Designing an antibody Fv against a Burkholderiaceae antibiotic biosynthesis monooxygenase

Target monooxygenase sequence: MHAVIVTFEVLPEKVDLFRDAILANAAISLETEPGCVTFDVLKSPTAPQFMLYEIYRNADAFQLHLGMSHFHDFDRISTDWVVSKKVEEFGRINNVT

Starting Fv sequence: VH: QVQLQQSGAELVKPGASVKLSCKASGYTFPIFFMHWVKQRPGQGLEWIGEILSYDDDTNYNQIFEGKATLTVDKSSTTAYLQLSSLTSEDSAVYYCAREELLSIEDIYWGQGTSVTVSS VL: DIVMTQSPSSLTVTAGEKVTMTCKSSQSLSSSNGNYNYLTWYQQIPGQPPKLLIYWASTRASGVPDRFTGSGSGTDFTLTISSVQAEDLAVYYCQNIKPSSYTFGVGTKLELK

Here is the predicted structure of the unmutated complex.
Amino acid sequence: MHAVIVTFEVLPEKVDLFRDAILANAAISLETEPGCVTFDVLKSPTAPQFMLYEIYRNADAFQLHLGMSHFHDFDRISTDWVVSKKVEEFGRINNVT
Amino acid sequence: QVQLQQSGAELVKPGASVKLSCKASGYTFPIFFMHWVKQRPGQGLEWIGEILSYDDDTNYNQIFEGKATLTVDKSSTTAYLQLSSLTSEDSAVYYCAREELLSIEDIYWGQGTSVTVSS
Amino acid sequence: DIVMTQSPSSLTVTAGEKVTMTCKSSQSLSSSNGNYNYLTWYQQIPGQPPKLLIYWASTRASGVPDRFTGSGSGTDFTLTISSVQAEDLAVYYCQNIKPSSYTFGVGTKLELK
């Protein structure tokens, strides 16, 4: 399995809007992408920061996600809300069901 | 599924103001951009601006700053375009276009409102 | 503002012919990750509101016939109609959809002989 960790820092005044947009993107990804196994959205309780925990069947499934219209929509609309973004990719090395 | 109903044709005098409406019906996602587009007779499309329903954040095409004012009434699902200090150059069809959040392919266009500024 | 330049201004063709029209932007419309472009194509039939044909430069909107193809990236984009039909008589607009900076080209008018 291919894991992707994304960390966002967002403008404080856009936190609620960003939350609703990323939750919609997560839901669409899980519903429409067979290769998207997990898409967890986490928010810092004190800072305007989000962390995404995404699991894909393989690296190619993640590349397909980056080509999806709902990802393009999210990326385009959130461009002016995001202060910083960090993407890290991992191979999942433990066996889980 | 979303339908946009725009207000009826306007015949107005130079120097006046007019307020055009665009009402959504059907199932609507609560967060959207409402765009307004001008088209003079026999001319192309001109983007006037957009308003985000969430926080009323607006962005205008430079050439419409001071001319156009965009507002949204979320309780009535209606967006408005106000045009001030009308001249003959403002005689056009005005379209609203509703862009649903995260769904550029689900853009919905109104039928257009004709504004005629007669001297 | 991003200026959108369309050419030609008009085309007169016979039904069944292949048509190509271009759209150039004054700035790159590529996304930061390079995976999509901030460009749409619209069709406007006389007396009707615009109809979305293509988004992300190359993705066909639902219900749009396969004869319509969008291509290009960066600053140079093309709309191709592989076999023009009578119902394709319209004006075609490209539009920049970069955040907060929407602009239209002046249009390409398609006429049939």

The site is helical, drawn from target residues between K14 and A24 and between L66 and W81. It mixes nonpolar side chains (L17, A21, I77, W81) with charged ones (K14, D73, D75, R76, D80). Binder residues are marked HC (heavy chain) or LC (light chain), and numbering is sequential along each chain. All structures and binding effects here are computed rather than measured, and may be mistaken.

1. Q: HC L102, in CDR-H3, rests against target A24, N25, D73, F74 and I77. If the budget covers only improvements, does HC L102R qualify? A: It doesn't; predicted binding drops steeply. The mutant has no reliable pose, so its contacts are unknown. Arginine's length and charge probably suit this partly nonpolar pocket poorly. The starting design remains the running best.

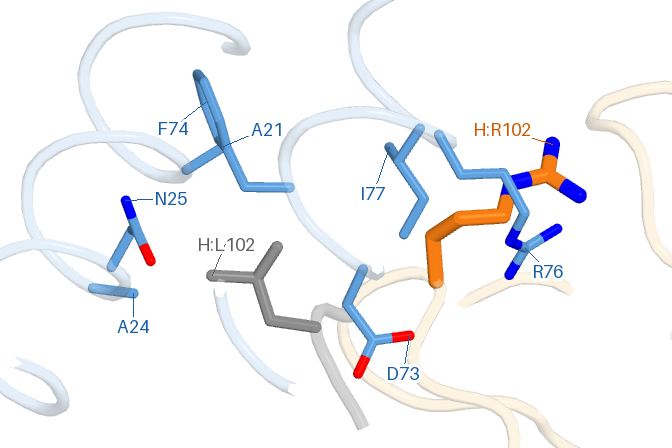
HC L102R laid onto the earlier pose, with the old side chain gray, the new one orange, and target residues including A24, F74 and I77 blue. These views use one predicted model apiece and draw its polar contacts as dashes; some don't hold up in repeat predictions, and the text doesn't count them.

2. Q: LC S30, in CDR-L1, has no lasting contact with the target. Does LC S30L compromise binding? A: It doesn't; it is predicted to strengthen it, and this mutant becomes the running best. The leucine also stays off the target, so the effect is presumably indirect. LC Y36 now leans on target R76, and a backbone hydrogen bond to target D73 passes from HC I104 to HC L102, while both lose their packing there.

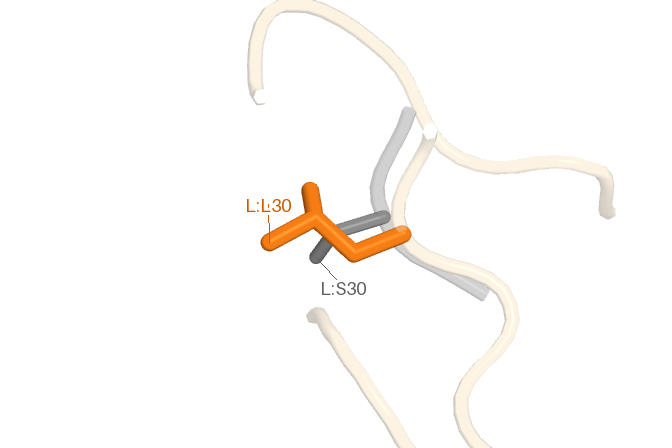
LC S30L, with no target residue near enough to draw.

3. Q: LC S100, in CDR-L3, only grazes target D80. Does the LC S100H mutant hold the target more tightly? A: Seemingly not; its modelled grip stays similar, and the swap is dropped. Histidine hydrogen-bonds to target D80, but other bonds rearrange and LC I97 loses its packing against target R76. The gains and losses may cancel.

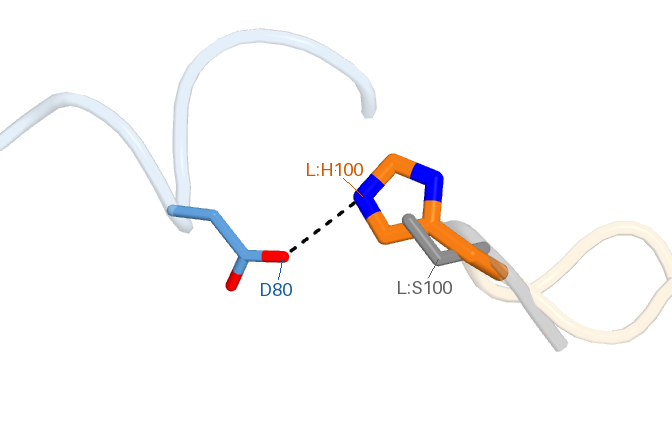
LC S100H beside target D80.

4. Q: HC L102 nestles among target A24, N25, I28, F74 and I77, with a backbone hydrogen bond to D73. LC I97, in CDR-L3, meets target R76 through packing and a backbone hydrogen bond. What happens to binding with HC L102Y + LC I97K? A: Predicted binding decreases sharply, and neither swap is kept. No dependable pose emerges. Tyrosine may crowd the pocket and lysine may repel target R76, but their effects cannot be separated.

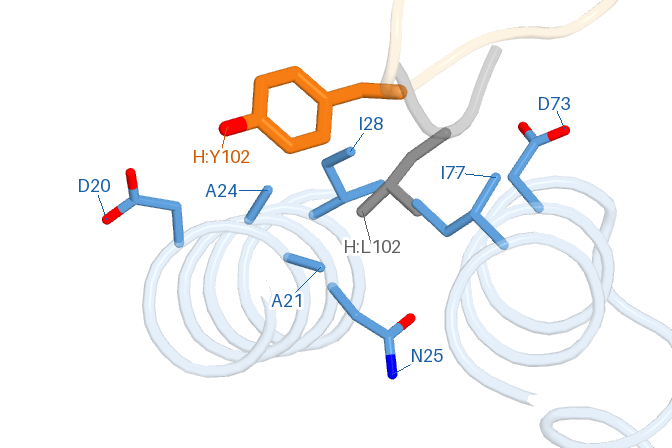
HC L102Y among target A21, A24, N25, I28 and I77.

5. Q: HC D55, in CDR-H2, forms a salt bridge with target K14. LC W56, in CDR-L2, hydrogen-bonds to target S69 and lies against S69, H72, D73 and R76. Should HC D55S + LC W56Y go into affinity maturation? A: No; the pair is predicted to undermine binding badly, and its placement is uncertain. Serine gives up the charge and tyrosine offers a smaller ring, so either or both could be responsible.

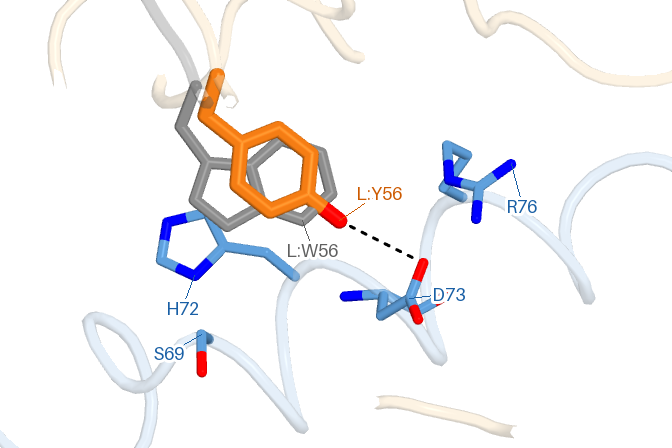
LC W56Y with target S69, H72, D73 and R76.

6. Q: Neither HC I107, in CDR-H3, nor LC G34, in CDR-L1, touches the target consistently. Does HC I107T + LC G34K qualify as an improvement? A: It qualifies; predicted binding goes up, and both swaps join the running best. Neither new residue makes a lasting contact. Among other shifts, HC L102 trades target N25 for A21, and HC I104 regains its backbone bond to target D73. The loops may settle differently, though neither swap can be credited alone.

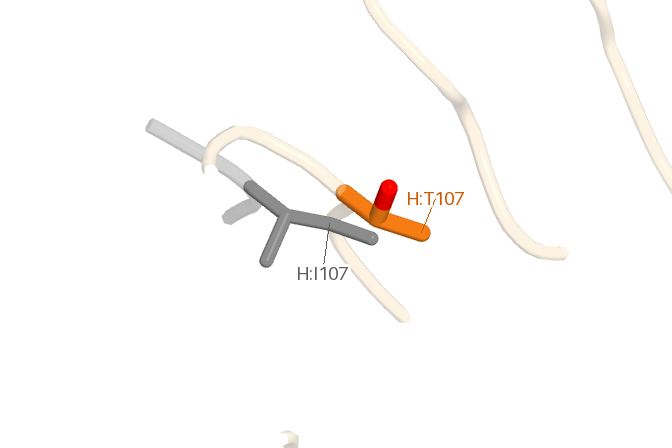
HC I107T, with no target residue within drawing range.

7. Q: HC L102 now sits against target A21. Does HC L102R compromise binding in this setting? A: Yes, predicted binding is severely compromised, and leucine stays. Again no trustworthy pose results. The same outcome in two backgrounds suggests that the position disfavors arginine, even with acidic target D73 nearby.

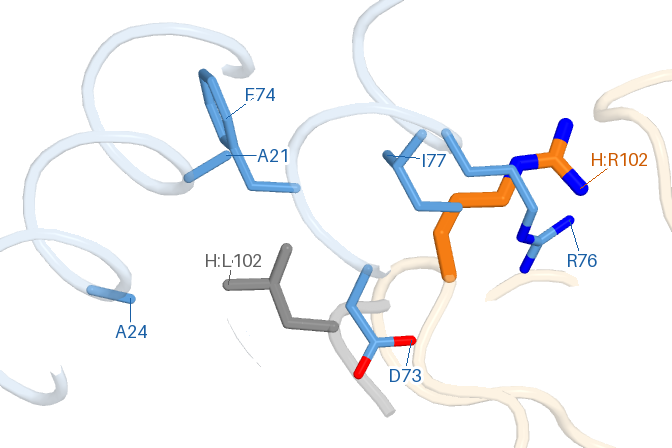
HC L102R laid onto the earlier pose, near target A21, A24, D73 and I77.

8. Q: HC I104, in CDR-H3, makes a backbone hydrogen bond to target D73. Does the HC I104D mutant hold on more tightly? A: Seemingly not; its computed grip loosens greatly, and it is set aside. Aspartate loses that bond and merely brushes target S69 and H70. LC N33 gains a hydrogen bond to target D75, but acidic HC E99 ends up near target D73. Repulsion between acids plausibly displaces the loop.

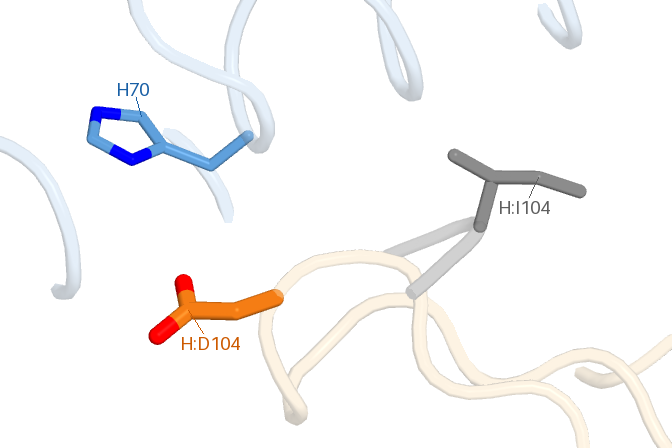
HC I104D near target H70, with the old binder laid onto the new pose.

9. Q: HC L101, in CDR-H3, contacts target I77 and W81. What happens to binding if HC L101F is introduced? A: Predicted binding increases, giving a new running best. Phenylalanine lies against target D20, A21 and W81, and LC N33 gains a hydrogen bond to target D75. The broad ring probably spans the two helical stretches better than leucine does.

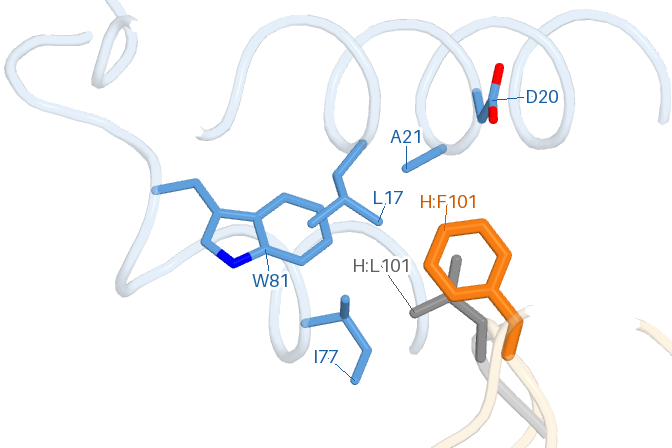
HC L101F among target L17, D20, A21, I77 and W81.

10. Q: LC W56 hydrogen-bonds to target S69 and covers H72, D73 and R76, while LC S100 now hydrogen-bonds to target D80. Does LC W56R + LC S100R belong in affinity maturation? A: No; modelled binding is far weaker. Yet LC R56 forms a salt bridge with target D73 and hydrogen bonds with S69 and H72, and LC R100 pairs with target D80. Both LC R56 and LC Y36 lack the earlier packing against target R76. The new charge pairs may not repay the lost aromatic contact, although neither swap is tested alone.

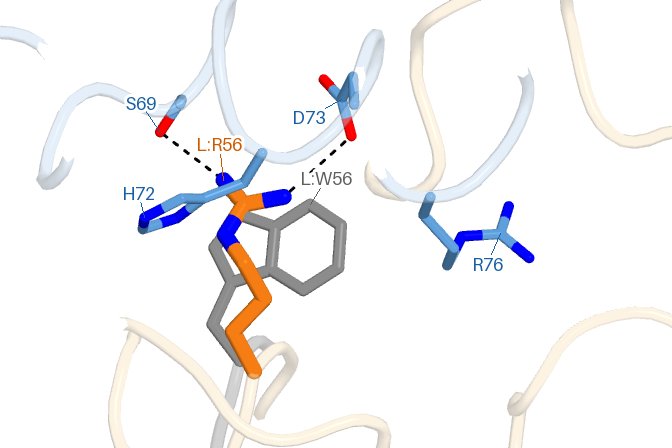
LC W56R with target S69, H72, D73 and R76.

11. Q: HC F101 touches target D20, A21 and W81. On a budget reserved for gains, does HC F101I qualify? A: It doesn't; predicted binding goes down, so phenylalanine stays. Isoleucine reaches only target I77, and the bond from LC N33 to target D75 disappears. Like leucine, this smaller side chain seems unable to cover as much surface as the ring.

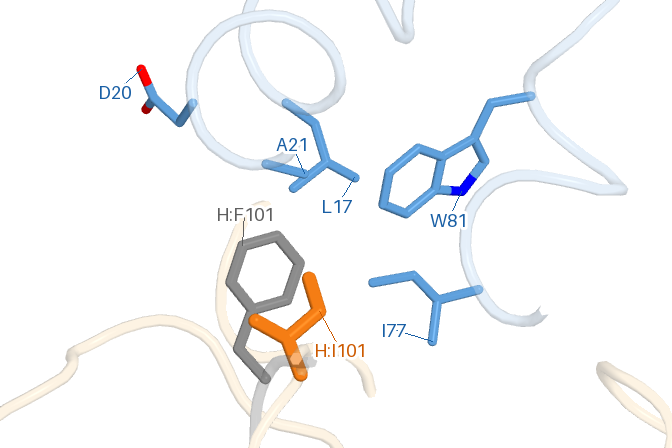
HC F101I among target D20, A21, I77 and W81.

12. Q: LC N35, in CDR-L1, leans on target L66. Does LC N35Y compromise binding? A: No, predicted binding is intact, but without a gain the swap is not kept. Tyrosine touches the same leucine, so its extra bulk apparently finds nothing further to grip.

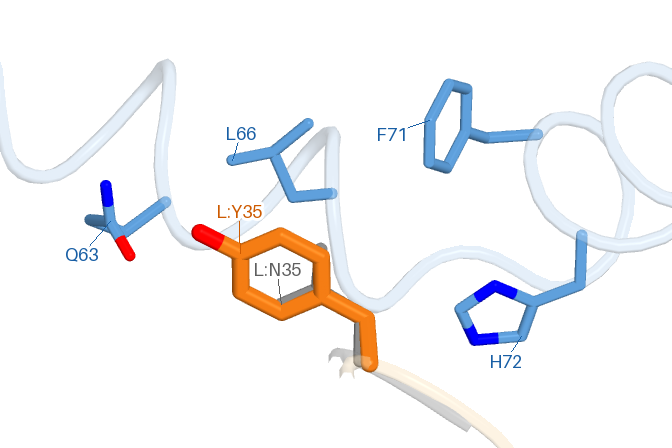
LC N35Y near target Q63, L66, F71 and H72.

13. Q: HC F32, in CDR-H1, has no persistent target contact. Does the HC F32Y mutant hold on more tightly? A: Seemingly not; its predicted grip stays similar, and the running best stands. Tyrosine also stays clear, probably leaving its hydroxyl without a target partner.

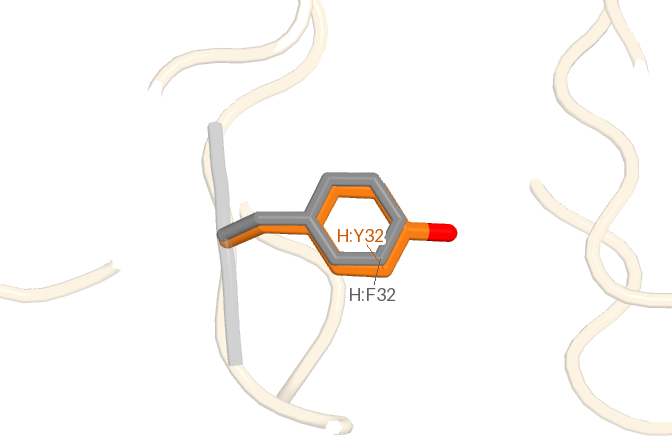
HC F32Y, with no target residue close enough to show.

14. Q: HC F29, also in CDR-H1, does not engage the target steadily. What happens with HC F29S? A: Computed binding stays put, and the swap is left behind. Serine makes no lasting contact either, suggesting that the interface depends little on this side chain.

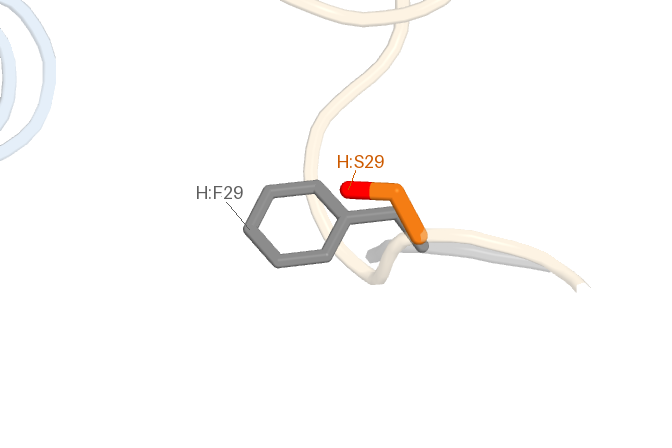
HC F29S, with no target residue near enough to draw.

15. Q: Like HC F29, LC T59 in CDR-L2 lacks a stable target contact. Should HC F29S + LC T59S go into affinity maturation? A: It is optional; predicted binding seems unaffected, and the running best is unchanged. Neither serine engages the target, which probably explains the indifference.

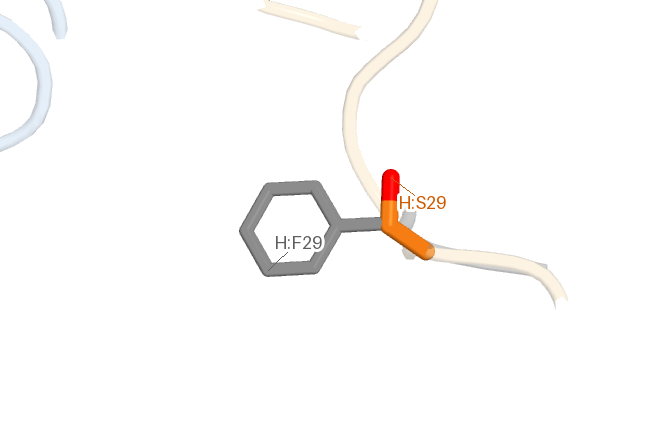
HC F29S in the double mutant, with no target residue within drawing range.

16. Q: HC F101 lies against target D20, A21 and W81, and HC L102 against target A21, D73 and I77. Does HC F101S + HC L102Y qualify as an improvement? A: It doesn't; predicted binding falls heavily, and both swaps are dropped. Serine loses hold of the target, while tyrosine meets target A21, I77 and W81. A ring next door apparently cannot replace the phenylalanine and leucine pair, though each swap's share is unknown.

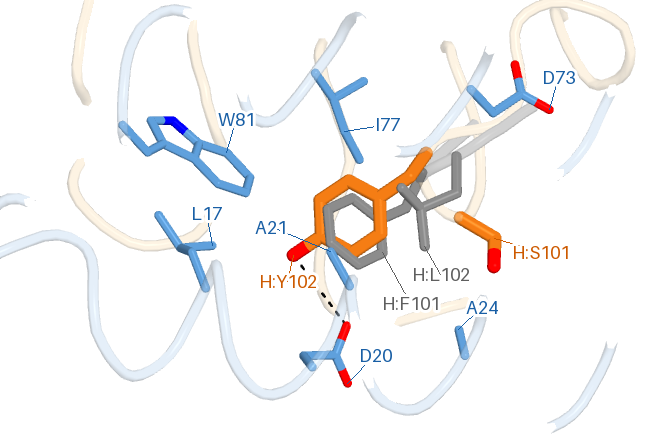
HC F101S + HC L102Y near target D20, A21, D73, I77 and W81.

17. Q: LC Y102, in CDR-L3, hydrogen-bonds to target R76. Does LC Y102H compromise binding? A: No, modelled binding is about the same, and tyrosine is retained. Histidine only skims target R76, while LC P99 gains contact with target T79. The lost bond may be dispensable because several other binder residues hold that arginine.

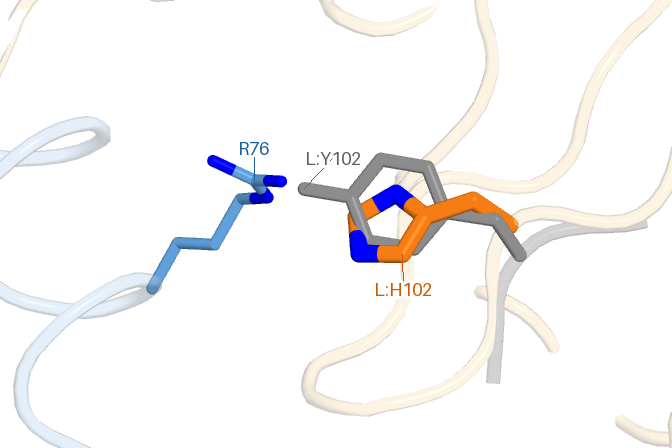
LC Y102H beside target R76.

The overall best design carries HC L101F + HC I107T + LC S30L + LC G34K, and is predicted to bind far better than the start.

Final sequence: VH: QVQLQQSGAELVKPGASVKLSCKASGYTFPIFFMHWVKQRPGQGLEWIGEILSYDDDTNYNQIFEGKATLTVDKSSTTAYLQLSSLTSEDSAVYYCAREEFLSIEDTYWGQGTSVTVSS VL: DIVMTQSPSSLTVTAGEKVTMTCKSSQSLLSSNKNYNYLTWYQQIPGQPPKLLIYWASTRASGVPDRFTGSGSGTDFTLTISSVQAEDLAVYYCQNIKPSSYTFGVGTKLELK

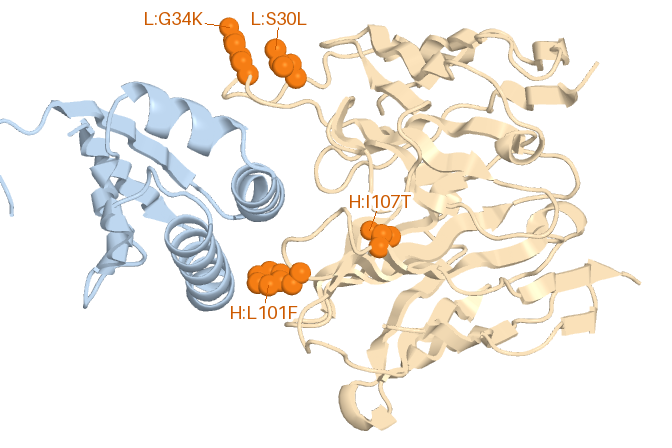
The final complex, with the target pale blue, the binder pale orange and the side chains that differ from the start as orange spheres.

The predictions favor a nonpolar pair in CDR-H3: phenylalanine at HC 101 against target D20, A21 and W81, and leucine at HC 102 against target A21, D73 and I77. They also favor keeping HC I104, with its backbone bond to target D73, and probably the broad ring of LC W56. Around this core, acidic HC D55 and HC D57 pair with target K14, while HC E99, LC Y36, LC Y38, LC I97 and LC P99 surround target R76. LC S30L and the pair HC I107T + LC G34K appear to help indirectly.

The predictions argue against arginine at HC 102, an acid at HC 104 and smaller side chains at HC 101. They also suggest caution about trading aromatic packing for extra salt bridges.